Q: Which surface of the target does this binder cover? The target is erythropoietin from Neopterygii, and the binder is a 65-residue minibinder.

Target: MSQKIVRGLFALLLIVLEWTQPCLPSPLRPICDLRVLNHFIKEARDAETAMRSCLEGCSLSESVTVPQTRVDFEIWERKTAEVQAQEVQSGLWLLHQALSLLQSSVTNTALQSHLDNSLRNLLSTNAVLRSLNFQEYVPTDGGPAGEDTWRVSTATELLQVYVNFLRGKVHLLLSGAQACQQDVS

Starting binder: MTLKRKSEFILAAHEKMLENGYKIDSSEVVVAFKEFMVKNAGIPEDKWTVEGLYQQVLQFMKENA

Predicted structure:
Amino acid sequence: MSQKIVRGLFALLLIVLEWTQPCLPSPLRPICDLRVLNHFIKEARDAETAMRSCLEGCSLSESVTVPQTRVDFEIWERKTAEVQAQEVQSGLWLLHQALSLLQSSVTNTALQSHLDNSLRNLLSTNAVLRSLNFQEYVPTDGGPAGEDTWRVSTATELLQVYVNFLRGKVHLLLSGAQACQQDVS
Amino acid sequence: MTLKRKSEFILAAHEKMLENGYKIDSSEVVVAFKEFMVKNAGIPEDKWTVEGLYQQVLQFMKENA
């Protein structure tokens, strides 16, 4: 029952996003310029701040799996852009699942608004990556084999990971994207 | 510098941040390093300092506060 309700709301959100933004020729250029990503990061930090100030109705109902945010420069730079994109897309998927779960357990109206916004921004970020000609990420059965993941148990920790993931790996991938460099000329 | 030496340079700056009480992810130091490289492109890489990168990380954190 709860899964069908969540799927219904998610499907409606996706349909609305596609319909209300039928043409996305401009969003690629803003996110490549990183000002859109910087805006998403600020909104993620606002959500973290609001969550940290919350005293009631803001608990994560169970621990969740999150992507590793740490980057070793040598290892990262040796990866192809396709490998980097897959790593980023898998992390975005994990964060979307985790933030969706958090949203279902939060009763505070302001926090609900922050989480709705964050989920929308995650979908927009993933849509940009798909438009940059990266292969679609397909979640692996049986868990994150070959992925660096860990678990967090608090809403504040989850939002910190989300902020760090946007500020780090997402930023690194987009700043290096070849398609983004061509559009700036 | 090699990728390995740049990674060691980044790690040193990250450790300096942690020693001074900042809570910052290694990925953010890497992002700040890319901006540091652009700003310091006119300086030979053997003249780059951990203190200089540390200051760039502080600026990055201020801009994203």
């Amino acid at each position: 029952m709860s899964q069908k309700i969540v799927r219904g709301l998610f499907a409606l959100l996706l349909i609305v996003l596609e319909w209300t933004q039928p043409c996305l020729p401009s969003p690629l250029r803003p996110i490549c310029d990183l000002r859109v990503l910087n805006h998403f990061i600020k909104e993620a930090r606002d959500a973290e701040t609001a969550m940290r100030s919350c005293l009631e109705g803001c608990s994560l109902s169970e621990s969740v799996t999150v992507p590793q945010t740490r980057v070793d420069f040598e290892i990262w730079e040796r990866k192809t852009a396709e490998v980097q994109a897959q790593e980023v897309q898998s992390g975005l998927w994990l964060l979307h699942q985790a933030l969706s779960l958090l949203q279902s357990s939060v009763t505070n109206t302001a926090l609900q608004s922050h989480l709705d916004n964050s989920l929308r921004n995650l979908l927009s970020t993933n849509a940009v990556l798909r438009s940059l000609n990266f292969q679609e990420y397909v979640p692996t059965d049986g868990g994150p084999a070959g992925e660096d993941t860990w678990r967090v148990s608090t809403a504040t920790e989850l939002l910190q990971v989300y902020v760090n993931f946007l500020r780090g790996k997402v930023h690194l991938l987009l700043s290096g994207a070849q398609a983004c460099q061509q559009d700036v000329s | 510098m090699t990728l390995k030496r740049k990674s060691e340079f980044i790690l040193a700056a990250h450790e300096k941040m942690l020693e001074n009480g900042y809570k910052i992810d290694s990925s953010e130091v890497v992002v700040a390093f890319k901006e540091f490289m652009v700003k310091n492109a006119g300086i030979p890489e053997d003249k780059w300092t951990v203190e200089g990168l540390y200051q760039q990380v502080l600026q990055f954190m201020k801009e994203n506060a």

A: It covers the target's loop from Thr69 to Asp72, the adjoining helix bearing Phe73 and Glu77, and a helical patch from Arg167 to Leu172, and it also reaches Arg45. All structures and outcomes here are computational predictions, with no assay behind them.

Q: What happens with S27G and F33Y in the binder?

A: This candidate comes out ahead in the prediction and becomes the working design. In the binder's second helix, Gly27 gives up serine's hydrogen bond to the target's Thr69 backbone and only grazes the surface. Tyr33 rests against target Phe73, as phenylalanine does. These contacts don't explain the gain.

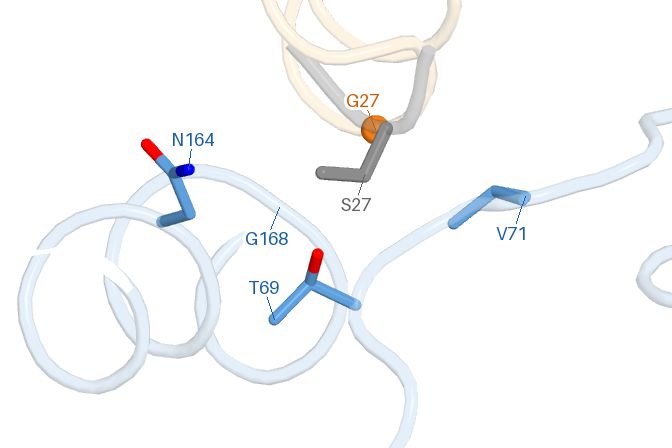
S27G beside target Thr69, Val71 and Gly168, with the old side chain gray, the new residue orange and target residues blue. The close-ups each come from a single predicted structure, whose polar contacts are dashed; the discussion ignores those that don't recur across predictions.

Q: And L11K with Y33F?

A: The candidate is superior by the score, so the working design now carries S27G and L11K. Leu11, in the binder's first helix, has no steady partner, whereas lysine forms a salt bridge with target Asp72. That charge pairing plausibly helps, though the restored Phe33, still against target Phe73, may contribute.

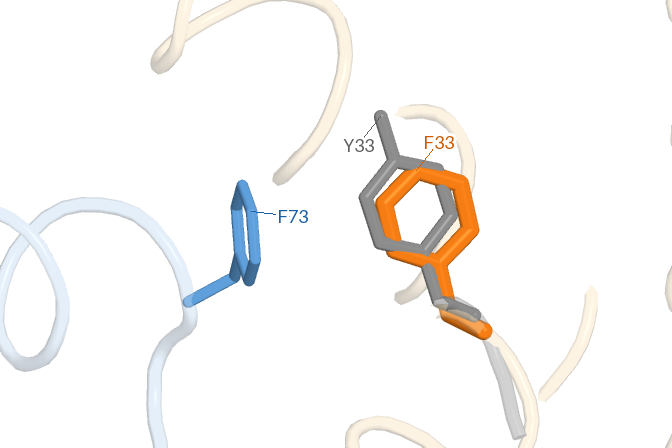
Y33F next to target Phe73.

Q: How about S26K, V30F and A65Y?

A: This is expected to be a far weaker binder, and it has no reliable placement. In the working design, Ser26 hydrogen-bonds to the target's Val71 backbone, Val30 nestles against target Val71, Phe73 and Leu172, and Ala65 just brushes target Arg45. Larger side chains at 26 and 30 may crowd a close fit.

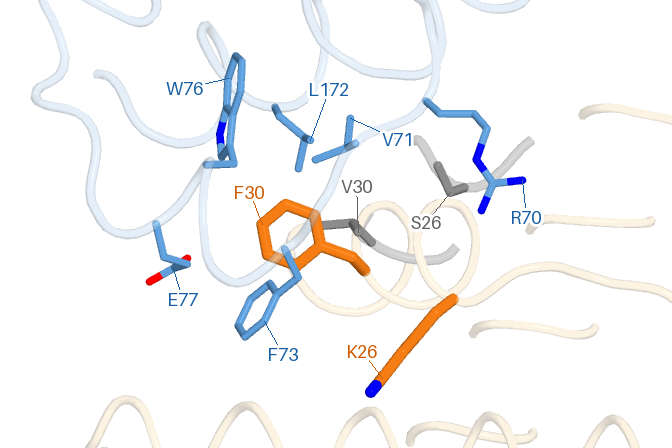
V30F and S26K among target Arg70, Val71, Phe73 and Leu172.

Q: What do I10W and V31Q do?

A: They put the candidate far behind in the prediction, with its docking uncertain. Binder Ile10 normally leans on target Phe73, and binder Val31 on target His171 and Leu172. Tryptophan may be too bulky for the first site, or glutamine too polar for the second.

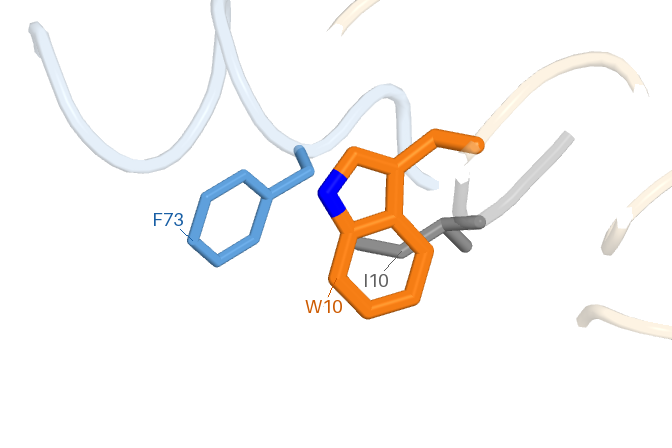
I10W by target Phe73, with the variant overlaid on the working design's pose.

Q: What about L3W with N64L?

A: The pair is inferior by the score. Binder Trp3 keeps leucine's contacts with target Glu74, Glu77 and Arg78 but loses Phe73. In the binder's third helix, Leu64 lies against target Arg167, and the backbone hydrogen bond to target Arg45 disappears. Either loss could matter, despite a new contact between binder Val31 and target Gly168.

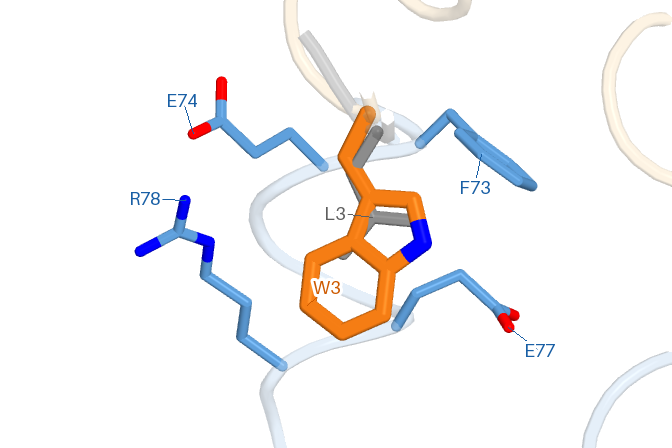
L3W with target Phe73, Glu74, Glu77 and Arg78.

Q: And E28W with A65L?

A: The prediction is about level, so the working design stays. Binder Glu28's salt bridge to target Arg167 gives way to tryptophan packing, perhaps a fair trade because aromatic rings pair well with arginine. Binder Leu65, like alanine, hardly reaches target Arg45.

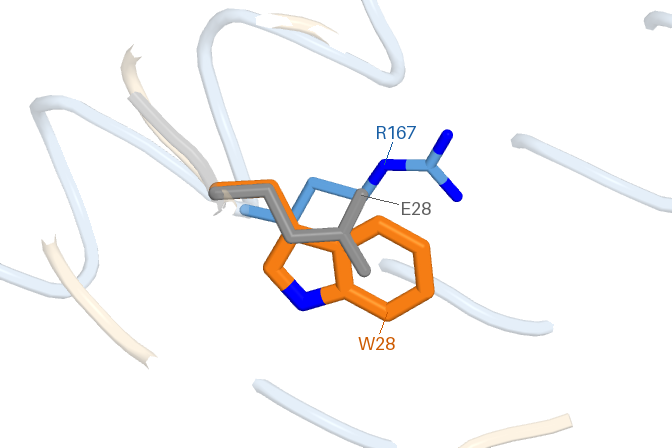
E28W beside target Arg167.

Q: How do K4N and V31E fare?

A: The candidate is expected to be a much weaker binder, and no dependable pose emerges. Binder Lys4 only skims target Glu74, so the likelier cause is replacing binder Val31 with a charge beside the target's nonpolar Leu172, though neither change appears alone.

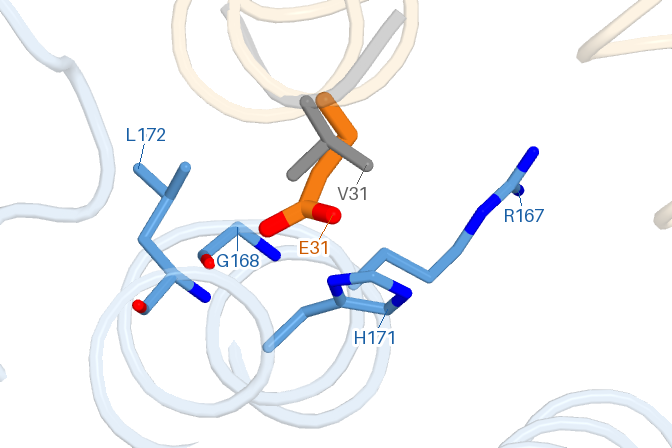
V31E near target His171 and Leu172, with the variant superimposed on the working design's pose.

Q: What comes of K6I and K34R?

A: The result is far inferior by the score, and the binder shifts position. Its Lys6 normally lies along target Phe73, while its Lys34 forms a salt bridge with target Glu77 and touches Leu172. Neither replacement holds a steady contact, and binder Leu3 loses target Glu74. Keeping the positive charge at 34 does not preserve the bridge here.

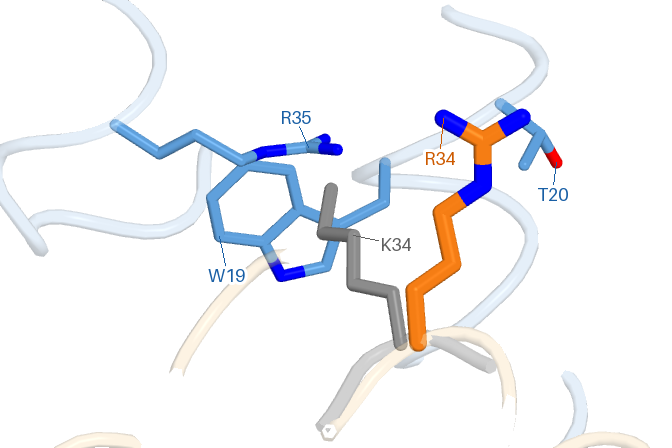
K34R with target Trp19, Thr20 and Arg35, the old binder laid onto the new pose.

Q: And V30Y with W48Y?

A: This candidate comes out far behind in the prediction. Binder Tyr30 retains valine's partners, adds target Trp76 and hydrogen-bonds to target Glu77, but binder Lys34 loses both Glu77 and Leu172. The ring may displace that lysine, so extra contacts need not help. Binder loop position 48 has no steady target contact either way.

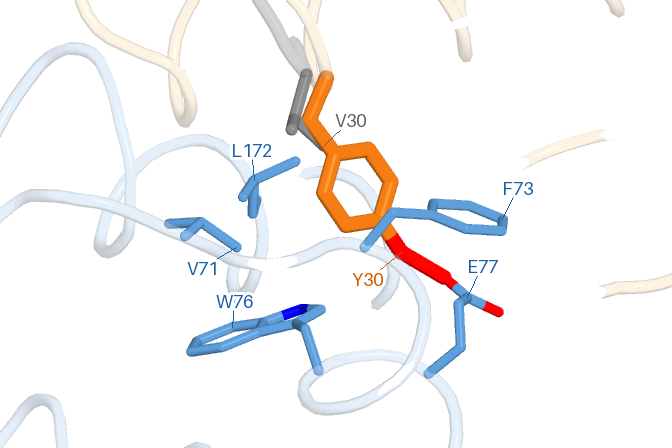
V30Y amid target Val71, Phe73, Trp76, Glu77 and Leu172.

Q: What about K6L, D25W and N64Q?

A: A much weaker binder is expected, with no trustworthy pose. The changes put at risk binder Lys6's contact with target Phe73 and binder Asn64's backbone bond to target Arg45. They also remove Asp25, a binder loop residue that hydrogen-bonds to target Thr69, a role bulky tryptophan probably cannot fill.

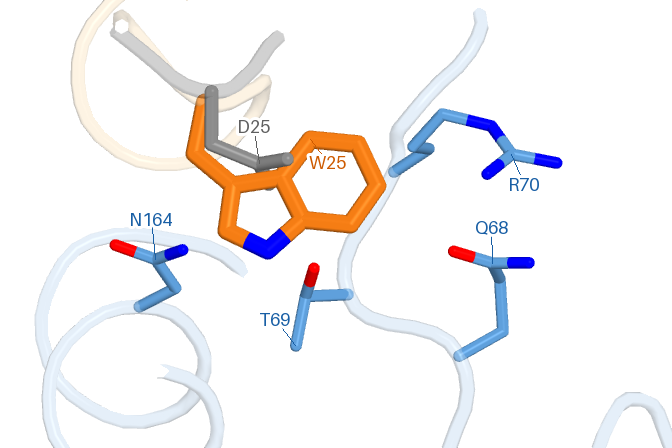
D25W near target Thr69, Arg70 and Asn164, with the variant placed on the working design's pose.

Q: How does I10K with S26D compare?

A: It is far inferior by the score, and its placement is unresolved. Lysine brings charge to a nonpolar contact with target Phe73. Aspartate, unlike serine, normally cannot donate a side-chain hydrogen bond, which may matter at the target's Val71 backbone.

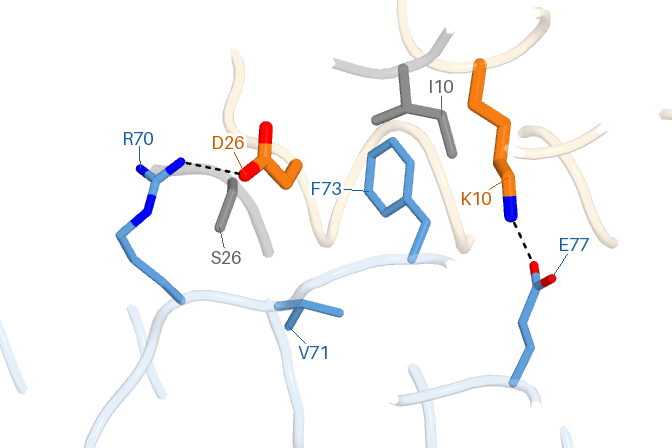
S26D and I10K with target Arg70, Val71, Phe73 and Glu77.

Q: And K4Y with S7I?

A: The candidate falls far behind in the prediction, without a convincing pose. In the working design, Lys4 is peripheral, but Ser7 hydrogen-bonds to target Asp72. Isoleucine removes that hydroxyl and adds greasy bulk beside an acid, a plausible cause.

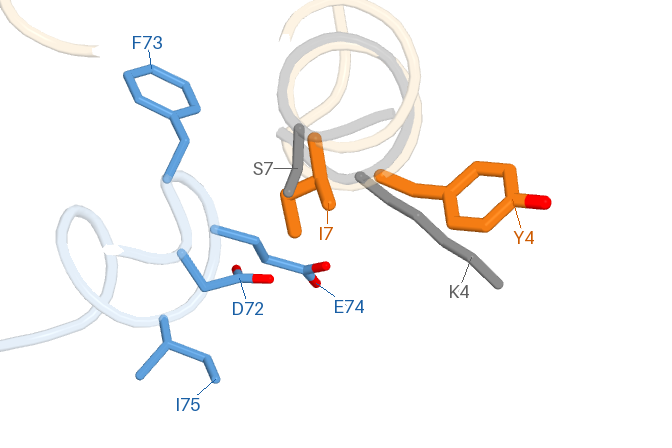
S7I and K4Y by target Asp72, Phe73 and Glu74, with the variant overlaid on the working design's pose.

Q: What follows from S7D and F33I?

A: This is expected to be a far weaker binder, again with uncertain docking. Binder Asp7 could repel target Asp72, while binder Ile33 gives up ring-to-ring packing with target Phe73.

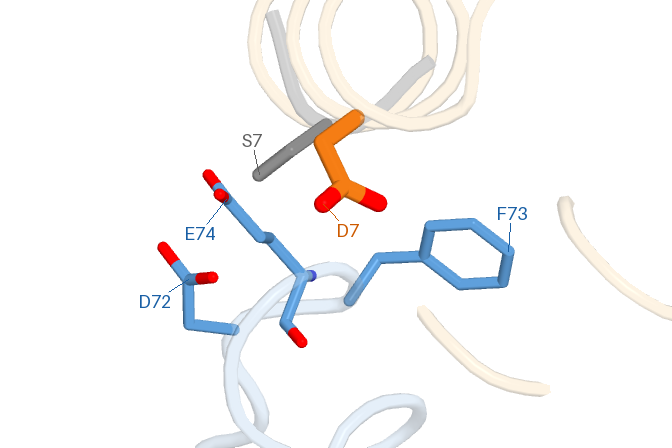
S7D near target Asp72, Phe73 and Glu74, with the variant set on the working design's pose.

Q: How about I10V and F36Y?

A: The candidate is roughly equal by the score and is not kept. The binder's shorter Val10 loses steady contact with target Phe73, but binder Met37 now meets that ring, possibly compensating. Binder position 36 has no lasting target contact with either side chain.

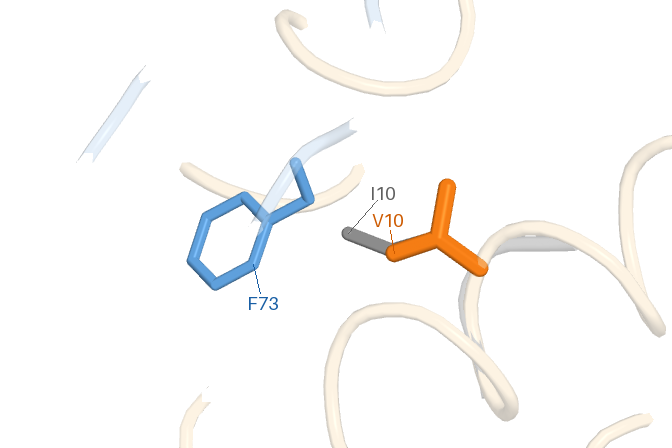
I10V beside target Phe73.

Q: And E28D with E35K?

A: They come out about even in the prediction, leaving the working design unchanged. Binder Asp28, though shorter, keeps the salt bridge to target Arg167, and binder Phe60 and Asn64 also settle against that arginine. The charge reversal at binder position 35 involves no steady target partner.

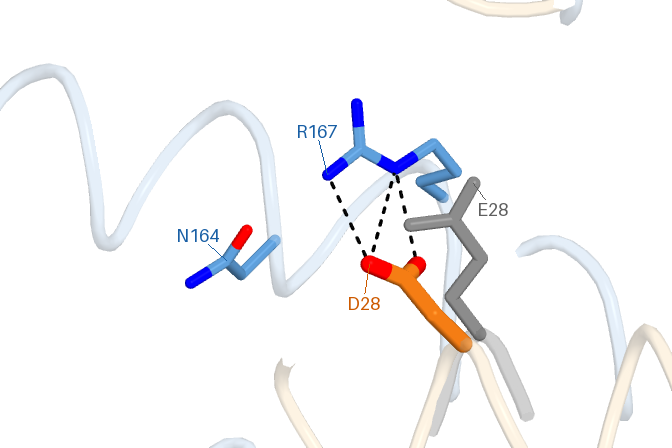
E28D with target Asn164 and Arg167.

Q: What do I10Y and N64H give?

A: A candidate far inferior by the score. Binder Tyr10 still touches target Phe73 and adds hydrogen bonds to the backbone there and at Val71. The backbone bond from binder position 64 moves from target Arg45 to Arg167. Binder Met37 gains target Phe73, while binder Lys34 loses target Leu172. These mixed shifts don't clearly explain so large a drop.

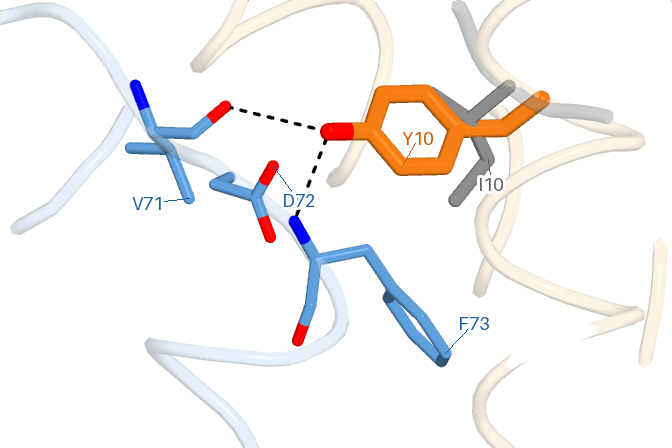
I10Y alongside target Val71, Asp72 and Phe73.

Q: What about M17L, F60Y and A65W?

A: This candidate is expected to be a stronger binder, and all three changes are kept. Where alanine only brushes target Arg45, binder Trp65 makes a backbone hydrogen bond to it, and binder Asn64 gains one to target Arg167. Binder Tyr60 now grazes Arg167, while position 17 still has no steady target contact. The binder's tail may be better seated, but no single change can take the credit.

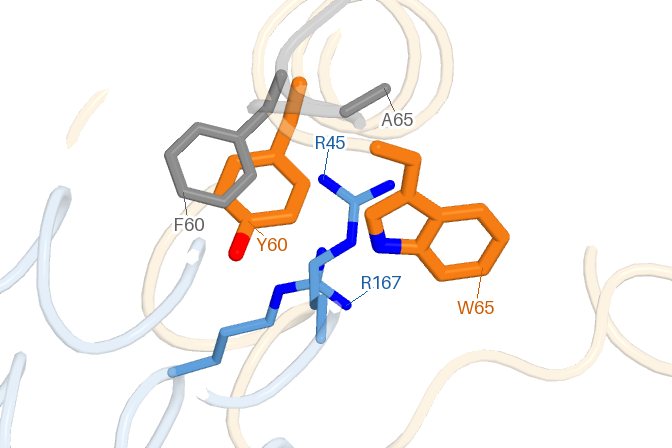
A65W and F60Y with target Arg45 and Arg167.

Q: Which design is best overall?

A: The one carrying L11K, M17L, S27G, F60Y and A65W. It comes out far ahead of the start in the prediction, with a confidently modelled interface.

Its sequence: MTLKRKSEFIKAAHEKLLENGYKIDSGEVVVAFKEFMVKNAGIPEDKWTVEGLYQQVLQYMKENW

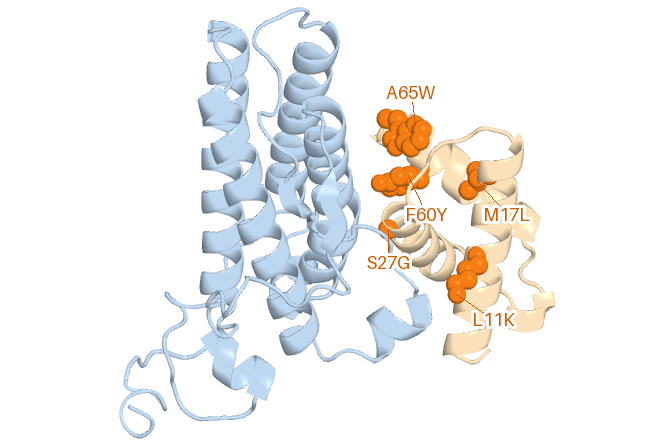
The whole final complex, target pale blue and binder pale orange, with side chains that differ from the start as orange spheres.

Q: So what does this target want from a binder?

A: The predictions favor nonpolar packing around target Phe73, supplied by binder Leu3, Ile10, Val30, Phe33 and the stem of Lys6, with binder Val31 against target His171 and Leu172. Around that core they favor small hydrogen-bonding residues, the binder's Ser7, Asp25 and Ser26, and lysines at 11 and 34 facing target Asp72 and Glu77. Binder position 28 appears to accept either acid or tryptophan, and the favored tail makes backbone bonds to target Arg45 and Arg167.

Because the changes come in groups, individual blame is an inference. Still, the predictions disfavor aromatic bulk at binder positions 10 and 30, polar or charged side chains at 10 and 31, and replacing Lys6, Ser7 or Ser26.